# Nanobody design against a Microgenomates nucleotidyltransferase

The target is a nucleotidyltransferase from the Microgenomates group, possibly just one domain of it.

Target sequence: MSRPKDPFVFIHHVSDAIDDVLKYSQDVKNLDELKNDPKTFDAIVRKLEIIGEAVNNLPQDFLQKYPDVDWTGPVGLRNVLTHEYFDLSLKIIWELIDKNLPVLKTQILKILEDEK

Starting nanobody, numbered sequentially along the chain: EVQLQASGGGLVQAGGSLRLSCAASGRTFSRYAMAWFRQAPGKEREFVTAINWSGGRTSYTDSVKGRFTISRDNAKNTVYLEMNSLKPEDTAVYYCATLNFLLGSLDLNLPLADYWGQGTQVTVSS

Modelled complex:
């Protein structure tokens, strides 16, 4: 029977997925470019879902060490990215890339440094 | 699946107070950012306030700052909205909701709700 995985594994998954999102988006200059590049959009969404899954696997006591990090519980971003709400979904993804993910990356790097 | 039940609404005179509760059933309540929205007759549903998973970060729409306080008790799977100095403009059906985004961030300008509770009516008489 396997043991629960080390939370550090999931934190590394979060870190790597953020790096991929920022890399995929580095040449996207604005929301309209993202709208017209569905392959890049889909790749970013997949990485955001990976981040959510990794965070969802973190134990509650680990999250409690970092109460000021805006950890998310659920995943399933694709369930809310529908044709009817596509423009809103683009705005949300852009806000995550532009503002939220850089902050989260800094927090993740701090966690990795502190847990060494 | 998360089910949410809002309660505590009622009729109150202007200047009065009410406390709303939102009880959750489901295993992952303590991992959700939670929000209150409201809908006045003839208007679109609008954001009121949100709280992150731990209760350490909160956000308020400008019209309620200083009057409303959101809080949560993760041991009881409950979110609260304490409403003071109520105005007739606060009359609405109030809904609690989980925020729908991967990171639970309150810094986003565009919060989306994932699961909604049934609303509770708040009526403020002049």
């Amino acid at each position: 029977m396997s043991r629960p995985k080390d939370p550090f594994v999931f934190i590394h998954h979060v870190s790597d997925a953020i790096d991929d999102v920022l890399k995929y988006s580095q040449d996207v200059k604005n929301l309209d470019e993202l709208k017209n590049d569905p392959k890049t959009f889909d790749a970013i969404v997949r990485k955001l879902e990976i981040i959510g899954e990794a965070v969802n696997n973190l134990p509650q006591d680990f999250l409690q060490k970092y109460p000021d990090v805006d950890w998310t519980g659920p995943v399933g971003l694709r369930n809310v990215l529908t044709h009817e709400y596509f423009d809103l979904s683009l705005k949300i993804i852009w806000e995550l890339i532009d503002k939220n993910l850089p902050v989260l990356k800094t927090q993740i790097l701090k966690i990795l440094e502190d847990e060494k | 699946e998360v089910q949410l039940q809002a309660s505590g609404g009622g009729l109150v005179q202007a200047g009065g107070s009410l406390r709303l509760s939102c009880a959750a059933s489901g295993r992952t309540f303590s991992r959700y950012a939670m929000a209150w929205f409201r809908q006045a007759p003839g208007k679109e549903r609008e954001f009121v306030t949100a709280i992150n998973w731990s209760g350490g970060r909160t956000s308020y729409t400008d019209s309620v700052k200083g009057r409303f306080t959101i809080s949560r008790d993760n041991a009881k799977n409950t979110v609260y909205l304490e409403m003071n100095s109520l105005k007739p403009e606060d009359t609405a059906v109030y809904y609690c909701a989980t925020l729908n985004f991967l990171l639970g961030s309150l810094d986003l300008n565009l919060p989306l709700a994932d699961y909604w509770g049934q609303g509770t009516q708040v009526t403020v008489s002049s």

Every structure and binding outcome here is a computed prediction rather than a measurement.

## The CDR3 and CDR1 loops

The first design, G104Y+D114N, is predicted to boost binding and becomes the running best. In the binder's CDR3, Gly104 only grazed the target's Asp70 and Thr72. The pose now shifts, and Tyr104 rests against the target's Lys99 and Asn100 while making a backbone hydrogen bond to Glu95. The binder's Leu103 and Ser105 also reach that helix, although contacts with the target's Val80 and Leu88 are lost. Position 114 has no steady contact before or after, so the tyrosine is the likelier cause, but neither mutation is tried alone.

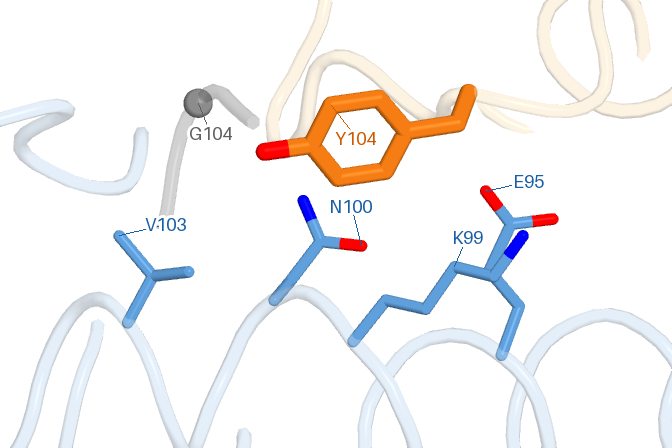
G104Y, with the old binder laid onto the new pose, shows the old side chain in gray, the new in orange and the target's Glu95, Lys99, Asn100 and Val103 in blue. Throughout, dashed lines are the polar contacts of just the one model drawn; the text goes by what most predictions agree on, which may be fewer bonds.

R27Q leaves predicted binding essentially unchanged and is not kept. Neither arginine nor glutamine at this CDR1 position holds on to the target, so the positive charge appears to contribute little.

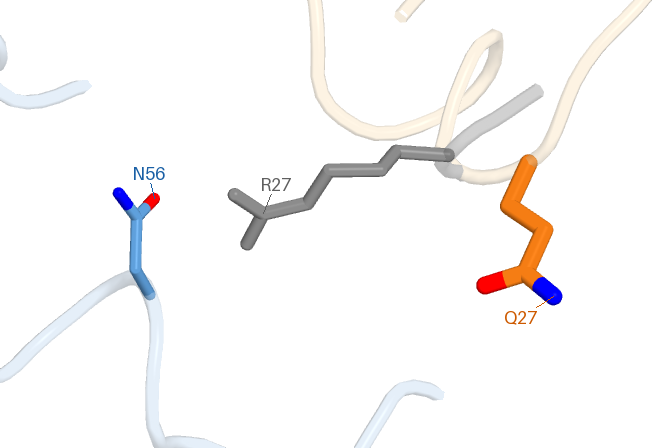
R27Q is shown near the target's Asn56.

## CDR2 and the middle of CDR3

N52H+L108E is predicted to impair binding severely, and the running best stands. In CDR2, Asn52 hydrogen-bonded to the target's Asp70, while Leu108 in CDR3 lay against the target's Lys91 and Ile92. The variant has no reliable placement, so its contacts are unknown. A charged glutamate may be a poor neighbor for isoleucine, or the histidine ring may fit badly beside Asp70.

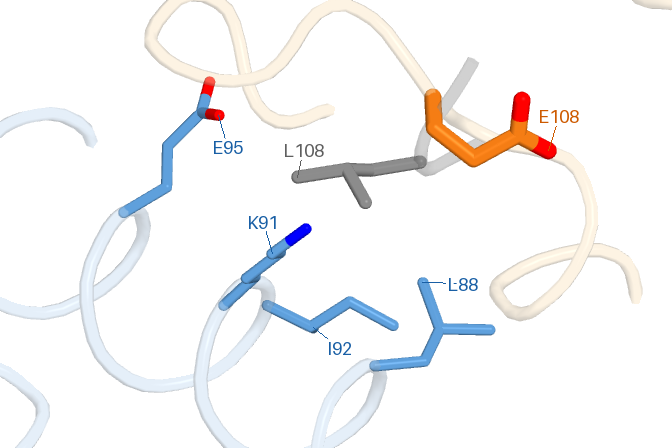
L108E, laid onto the earlier design's pose, appears with the target's Leu88, Lys91, Ile92 and Glu95.

With N100R+Y104S, the nanobody is predicted to bind far more weakly, and both mutations are dropped. The binder's Asn100 made a backbone-to-backbone hydrogen bond with the target's Gly73, and a long arginine may be hard to accommodate so close to that loop. Serine, meanwhile, lacks the ring that Tyr104 laid against the target's Lys99 and Asn100. The modelled pose is too uncertain to tell these explanations apart.

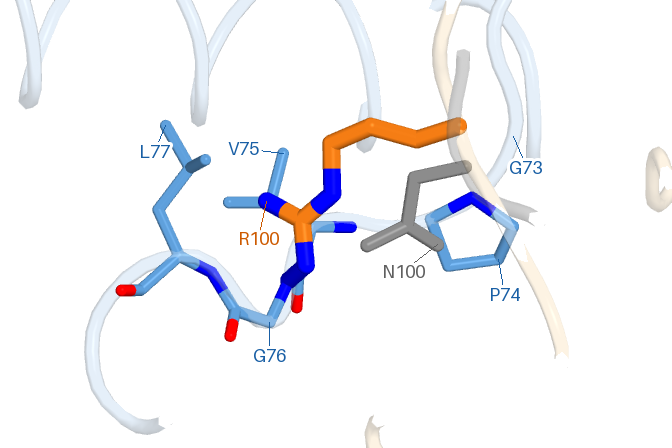
N100R is shown by the target's loop residues Gly73, Pro74 and Val75.

N100D+L108I is predicted to diminish binding and is set aside. The binder's Asp100 touches the target's Gly76 instead of bonding to Gly73. Its Ile108 keeps the leucine's contacts with the target's Lys91 and Ile92 and adds Leu88. That makes the aspartate the stronger suspect: it resembles asparagine in shape, but brings a charge to a largely nonpolar stretch.

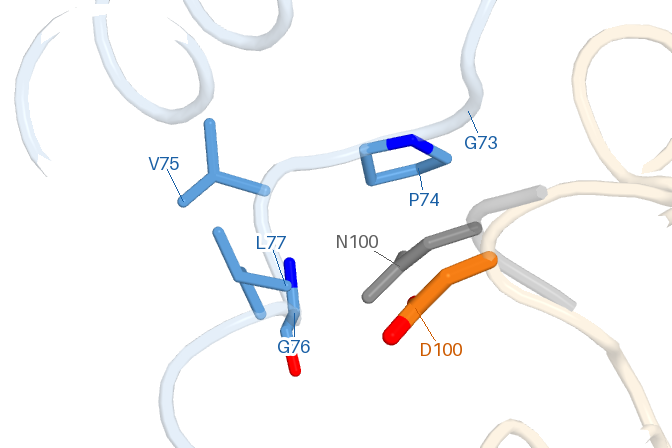
N100D sits beside the target's segment from Gly73 to Leu77.

For L103F+L112K, the prediction is much weaker binding, so neither mutation carries forward. The binder's Leu103 nestled among the target's Ile92, Glu95 and Leu96, and its Leu112 also leaned on Ile92. No dependable pose emerges for the variant. Both added bulk and a new positive charge could plausibly disturb this hydrophobic patch.

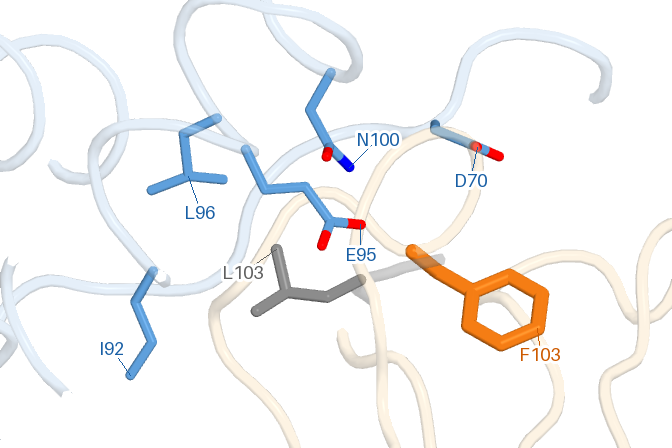
L103F, laid onto the earlier design's pose, appears with target residues including Ile92, Glu95 and Leu96.

The design carrying W53M+L102T is predicted to bind more weakly and is discarded. Trp53 in CDR2 covered the target's Leu63, Gln64, Pro67 and Trp71 and hydrogen-bonded to the backbone of Val69. Methionine keeps Leu63 and Trp71 and adds Thr72, but it has neither the broad ring nor the NH donor. In CDR3, Thr102 retains the backbone bond to the target's Asn100 and gains a hydrogen bond to Asp70, while the binder's Asn52 loses its own. The missing tryptophan is a plausible cause, though the threonine may share the blame.

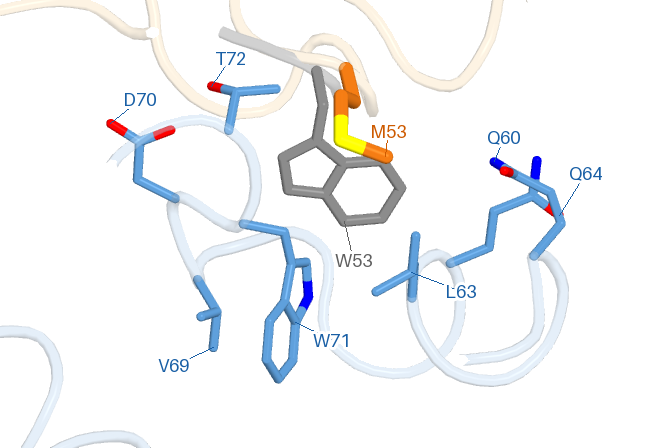
W53M is shown among target residues including Leu63, Gln64, Val69 and Trp71.

N100V+Y104W is predicted to diminish binding sharply and goes no further. The binder's Val100 touches the target's Val80 in place of the Gly73 bond, and Trp104 merely brushes the target's Asp70 and Asn100. The binder's Leu102 and Ser105 lose their backbone bonds to the target, and Leu103 leaves Ile92. CDR3 seems to come unseated as a whole, and either mutation could be responsible.

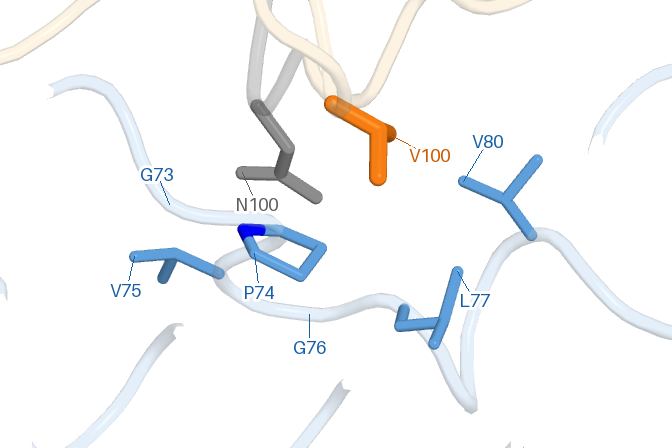
N100V appears with the target's Gly73 to Leu77 and Val80.

On its own, F101N is predicted to impair binding greatly, and the phenylalanine stays. This CDR3 ring sat against the target's Thr72, Leu77 and Leu96, and without it the nanobody cannot be placed with confidence. A small polar amide probably cannot fill that mostly hydrophobic site, which suggests that Phe101 is an anchor.

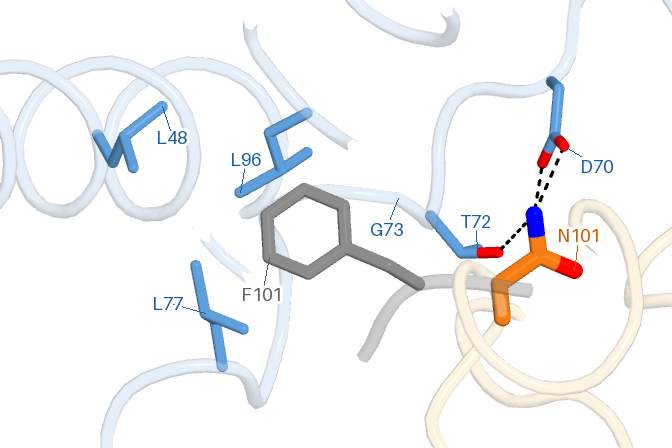
F101N is shown among target residues including Thr72, Leu77 and Leu96.

Far weaker binding is predicted for W53P+R57T, which is also left behind. The pair removes the binder's tryptophan, with its contacts from the target's Leu63 to Trp71, and the salt bridge from the binder's Arg57 to the target's Asp70. Proline may also distort CDR2 by restricting its backbone. There is no trustworthy pose to show which change matters more.

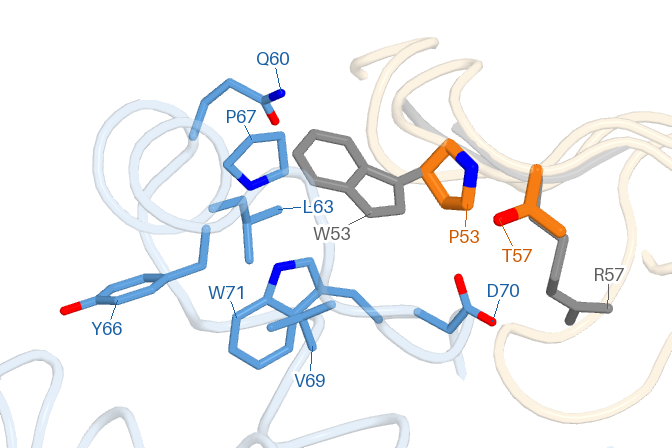
W53P+R57T, laid onto the earlier design's pose, appears with target residues including Leu63, Pro67, Asp70 and Trp71.

## The far end of CDR3

N109Y+P111A is predicted to improve binding and becomes the running best. The binder's position 109 has no steady target contact as either residue. Its Pro111 touched the target's Leu88 and Ile92, whereas Ala111 reaches only Leu88. Elsewhere, Tyr104 settles against the target's Glu95 and Leu103 lets go of Leu96. These contacts do not clearly explain the gain, though removing a proline might let the loop relax.

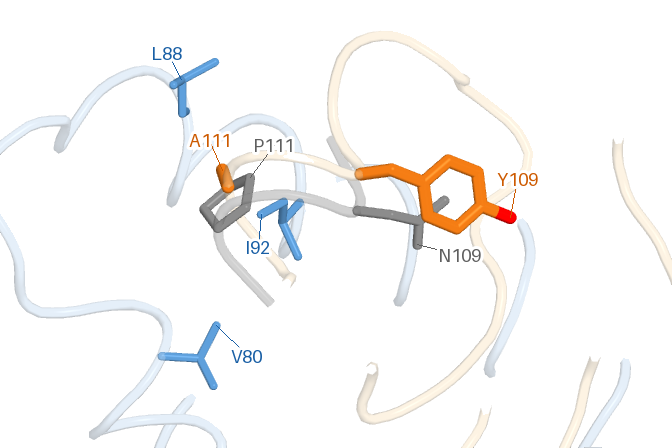
N109Y+P111A is shown with the target's Val80, Leu88 and Ile92.

## The tip of CDR2 and the start of CDR3

S54G is predicted to diminish binding, so the serine is retained. In CDR2, Ser54 rested on the target's Pro67 and hydrogen-bonded to its backbone, while glycine hardly reaches it. A new contact between the binder's Leu112 and the target's Ile92 does not compensate. The small hydroxyl side chain probably helps pin the loop in place.

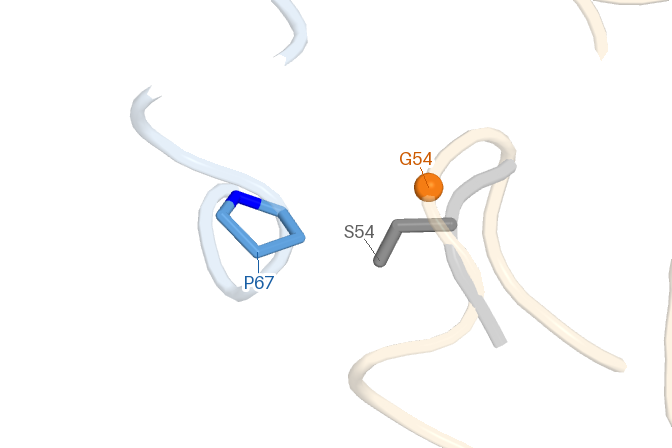
S54G sits next to the target's Pro67.

With L102N, the nanobody is predicted to bind more weakly, and the running best is unchanged. The backbone bond to the target's Asn100 survives, and the binder's Leu103 and Leu112 even gain contacts with Leu96 and Ile92, respectively. The contacts therefore do not account for the loss. Leucine's shape or nonpolar character may help organize CDR3.

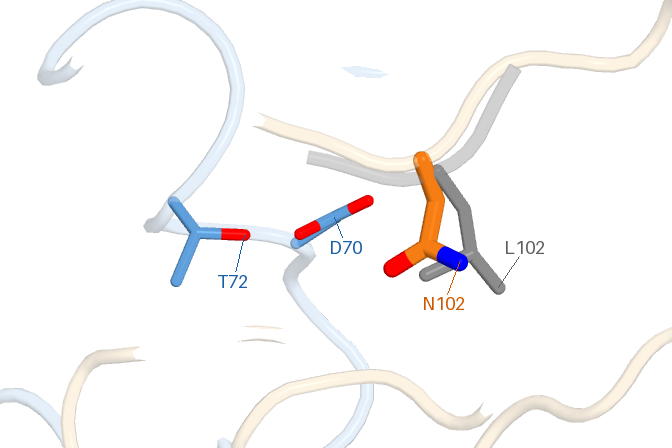
L102N is shown near the target's Asp70 and Thr72.

L103F+A113G is predicted to impair binding heavily and is not adopted. The binder's Phe103 keeps the leucine's contact with the target's Glu95 and adds Ile92, while position 113 has no lasting contact either way. Nothing here explains so large a drop. The ring may strain the fit, or glycine may loosen the loop. Both designs containing L103F fare badly, but each has a second mutation.

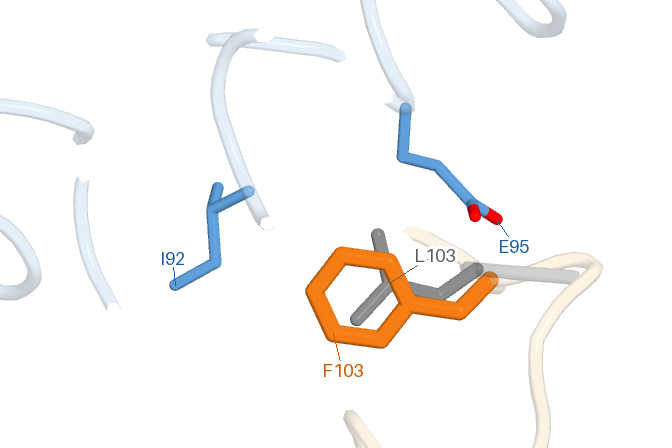
L103F appears beside the target's Ile92 and Glu95.

N52L is predicted to boost binding and takes over as the running best. The binder gives up the hydrogen bond from Asn52 to the target's Asp70, and Leu52 lies against Asp68 and Asp70 instead. Asp70 now forms a hydrogen bond with the backbone of the binder's Leu102, and Thr28 in CDR1 meets the target's Pro74. Leucine is a surprising neighbor for aspartates, but it may fit their side chains snugly while freeing Asp70 to engage CDR3.

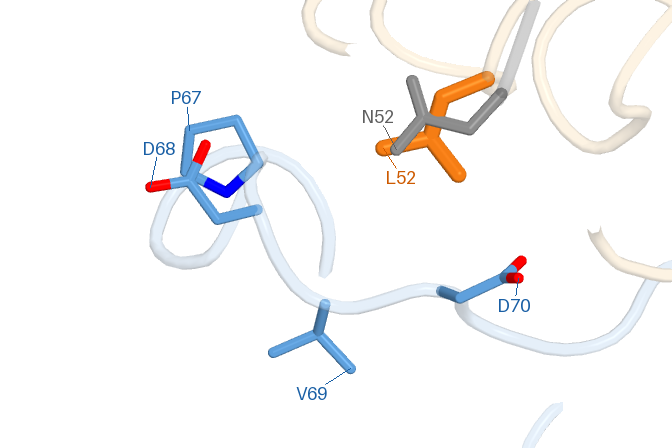
N52L is shown along the target's Pro67, Asp68, Val69 and Asp70.

F101W+L102I is predicted to bind far more weakly and is not kept. The binder's Phe101 touched the target's Ile92 and Leu96. Trp101 keeps Leu96, reaches the target's Gly73, Pro74, Asn100 and Leu101, and hydrogen-bonds to the Gly73 backbone. Ile102 preserves the leucine's backbone bonds. However, the binder's Thr28 and Tyr32 lose Pro74, and its Asn100 no longer rests on Gly73. The larger ring may be crowding out its neighbors, although the isoleucine could also contribute.

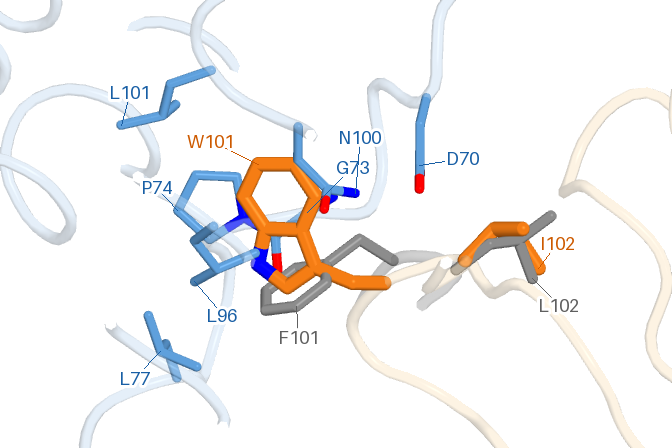
F101W+L102I appears among target residues including Gly73, Pro74, Leu96 and Asn100.

## The whole interface

The best design overall carries N52L+G104Y+N109Y+P111A+D114N. It is predicted to bind far more tightly than the starting nanobody, with a confidently modelled interface.

Final sequence: EVQLQASGGGLVQAGGSLRLSCAASGRTFSRYAMAWFRQAPGKEREFVTAILWSGGRTSYTDSVKGRFTISRDNAKNTVYLEMNSLKPEDTAVYYCATLNFLLYSLDLYLALANYWGQGTQVTVSS

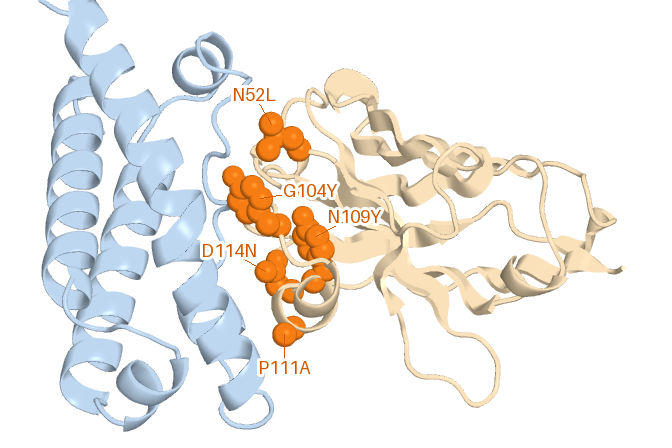
The whole final complex shows the target in pale blue, the binder in pale orange and the side chains that differ from the start as orange spheres.

Against the target's surface from Leu88 to Asn100, the predictions favor a largely hydrophobic CDR3. The binder's Phe101 is the best-supported anchor, with leucines at 102, 103 and 108 and a tyrosine at 104 lying along Glu95, Lys99 and Asn100. Backbone hydrogen bonds to the target's Asp70, Gly73 and Glu95 help seat the loop, and asparagine remains the preferred residue at binder position 100.

Across the target's Leu63 to Trp71, they favor leucine at binder position 52, tryptophan's broad ring and donor at 53, and serine at 54. In CDR1, Ser30 and Arg31 bond to the target's Gln60 and Tyr32 covers Pro74, though these positions are never varied.

The predictions argue against asparagine at binder positions 101 or 102 and glycine at 54. Less certainly, since these mutations come in pairs, they disfavor charges at 100, 108 or 112, larger rings at 101, 103 or 104, and replacing Trp53.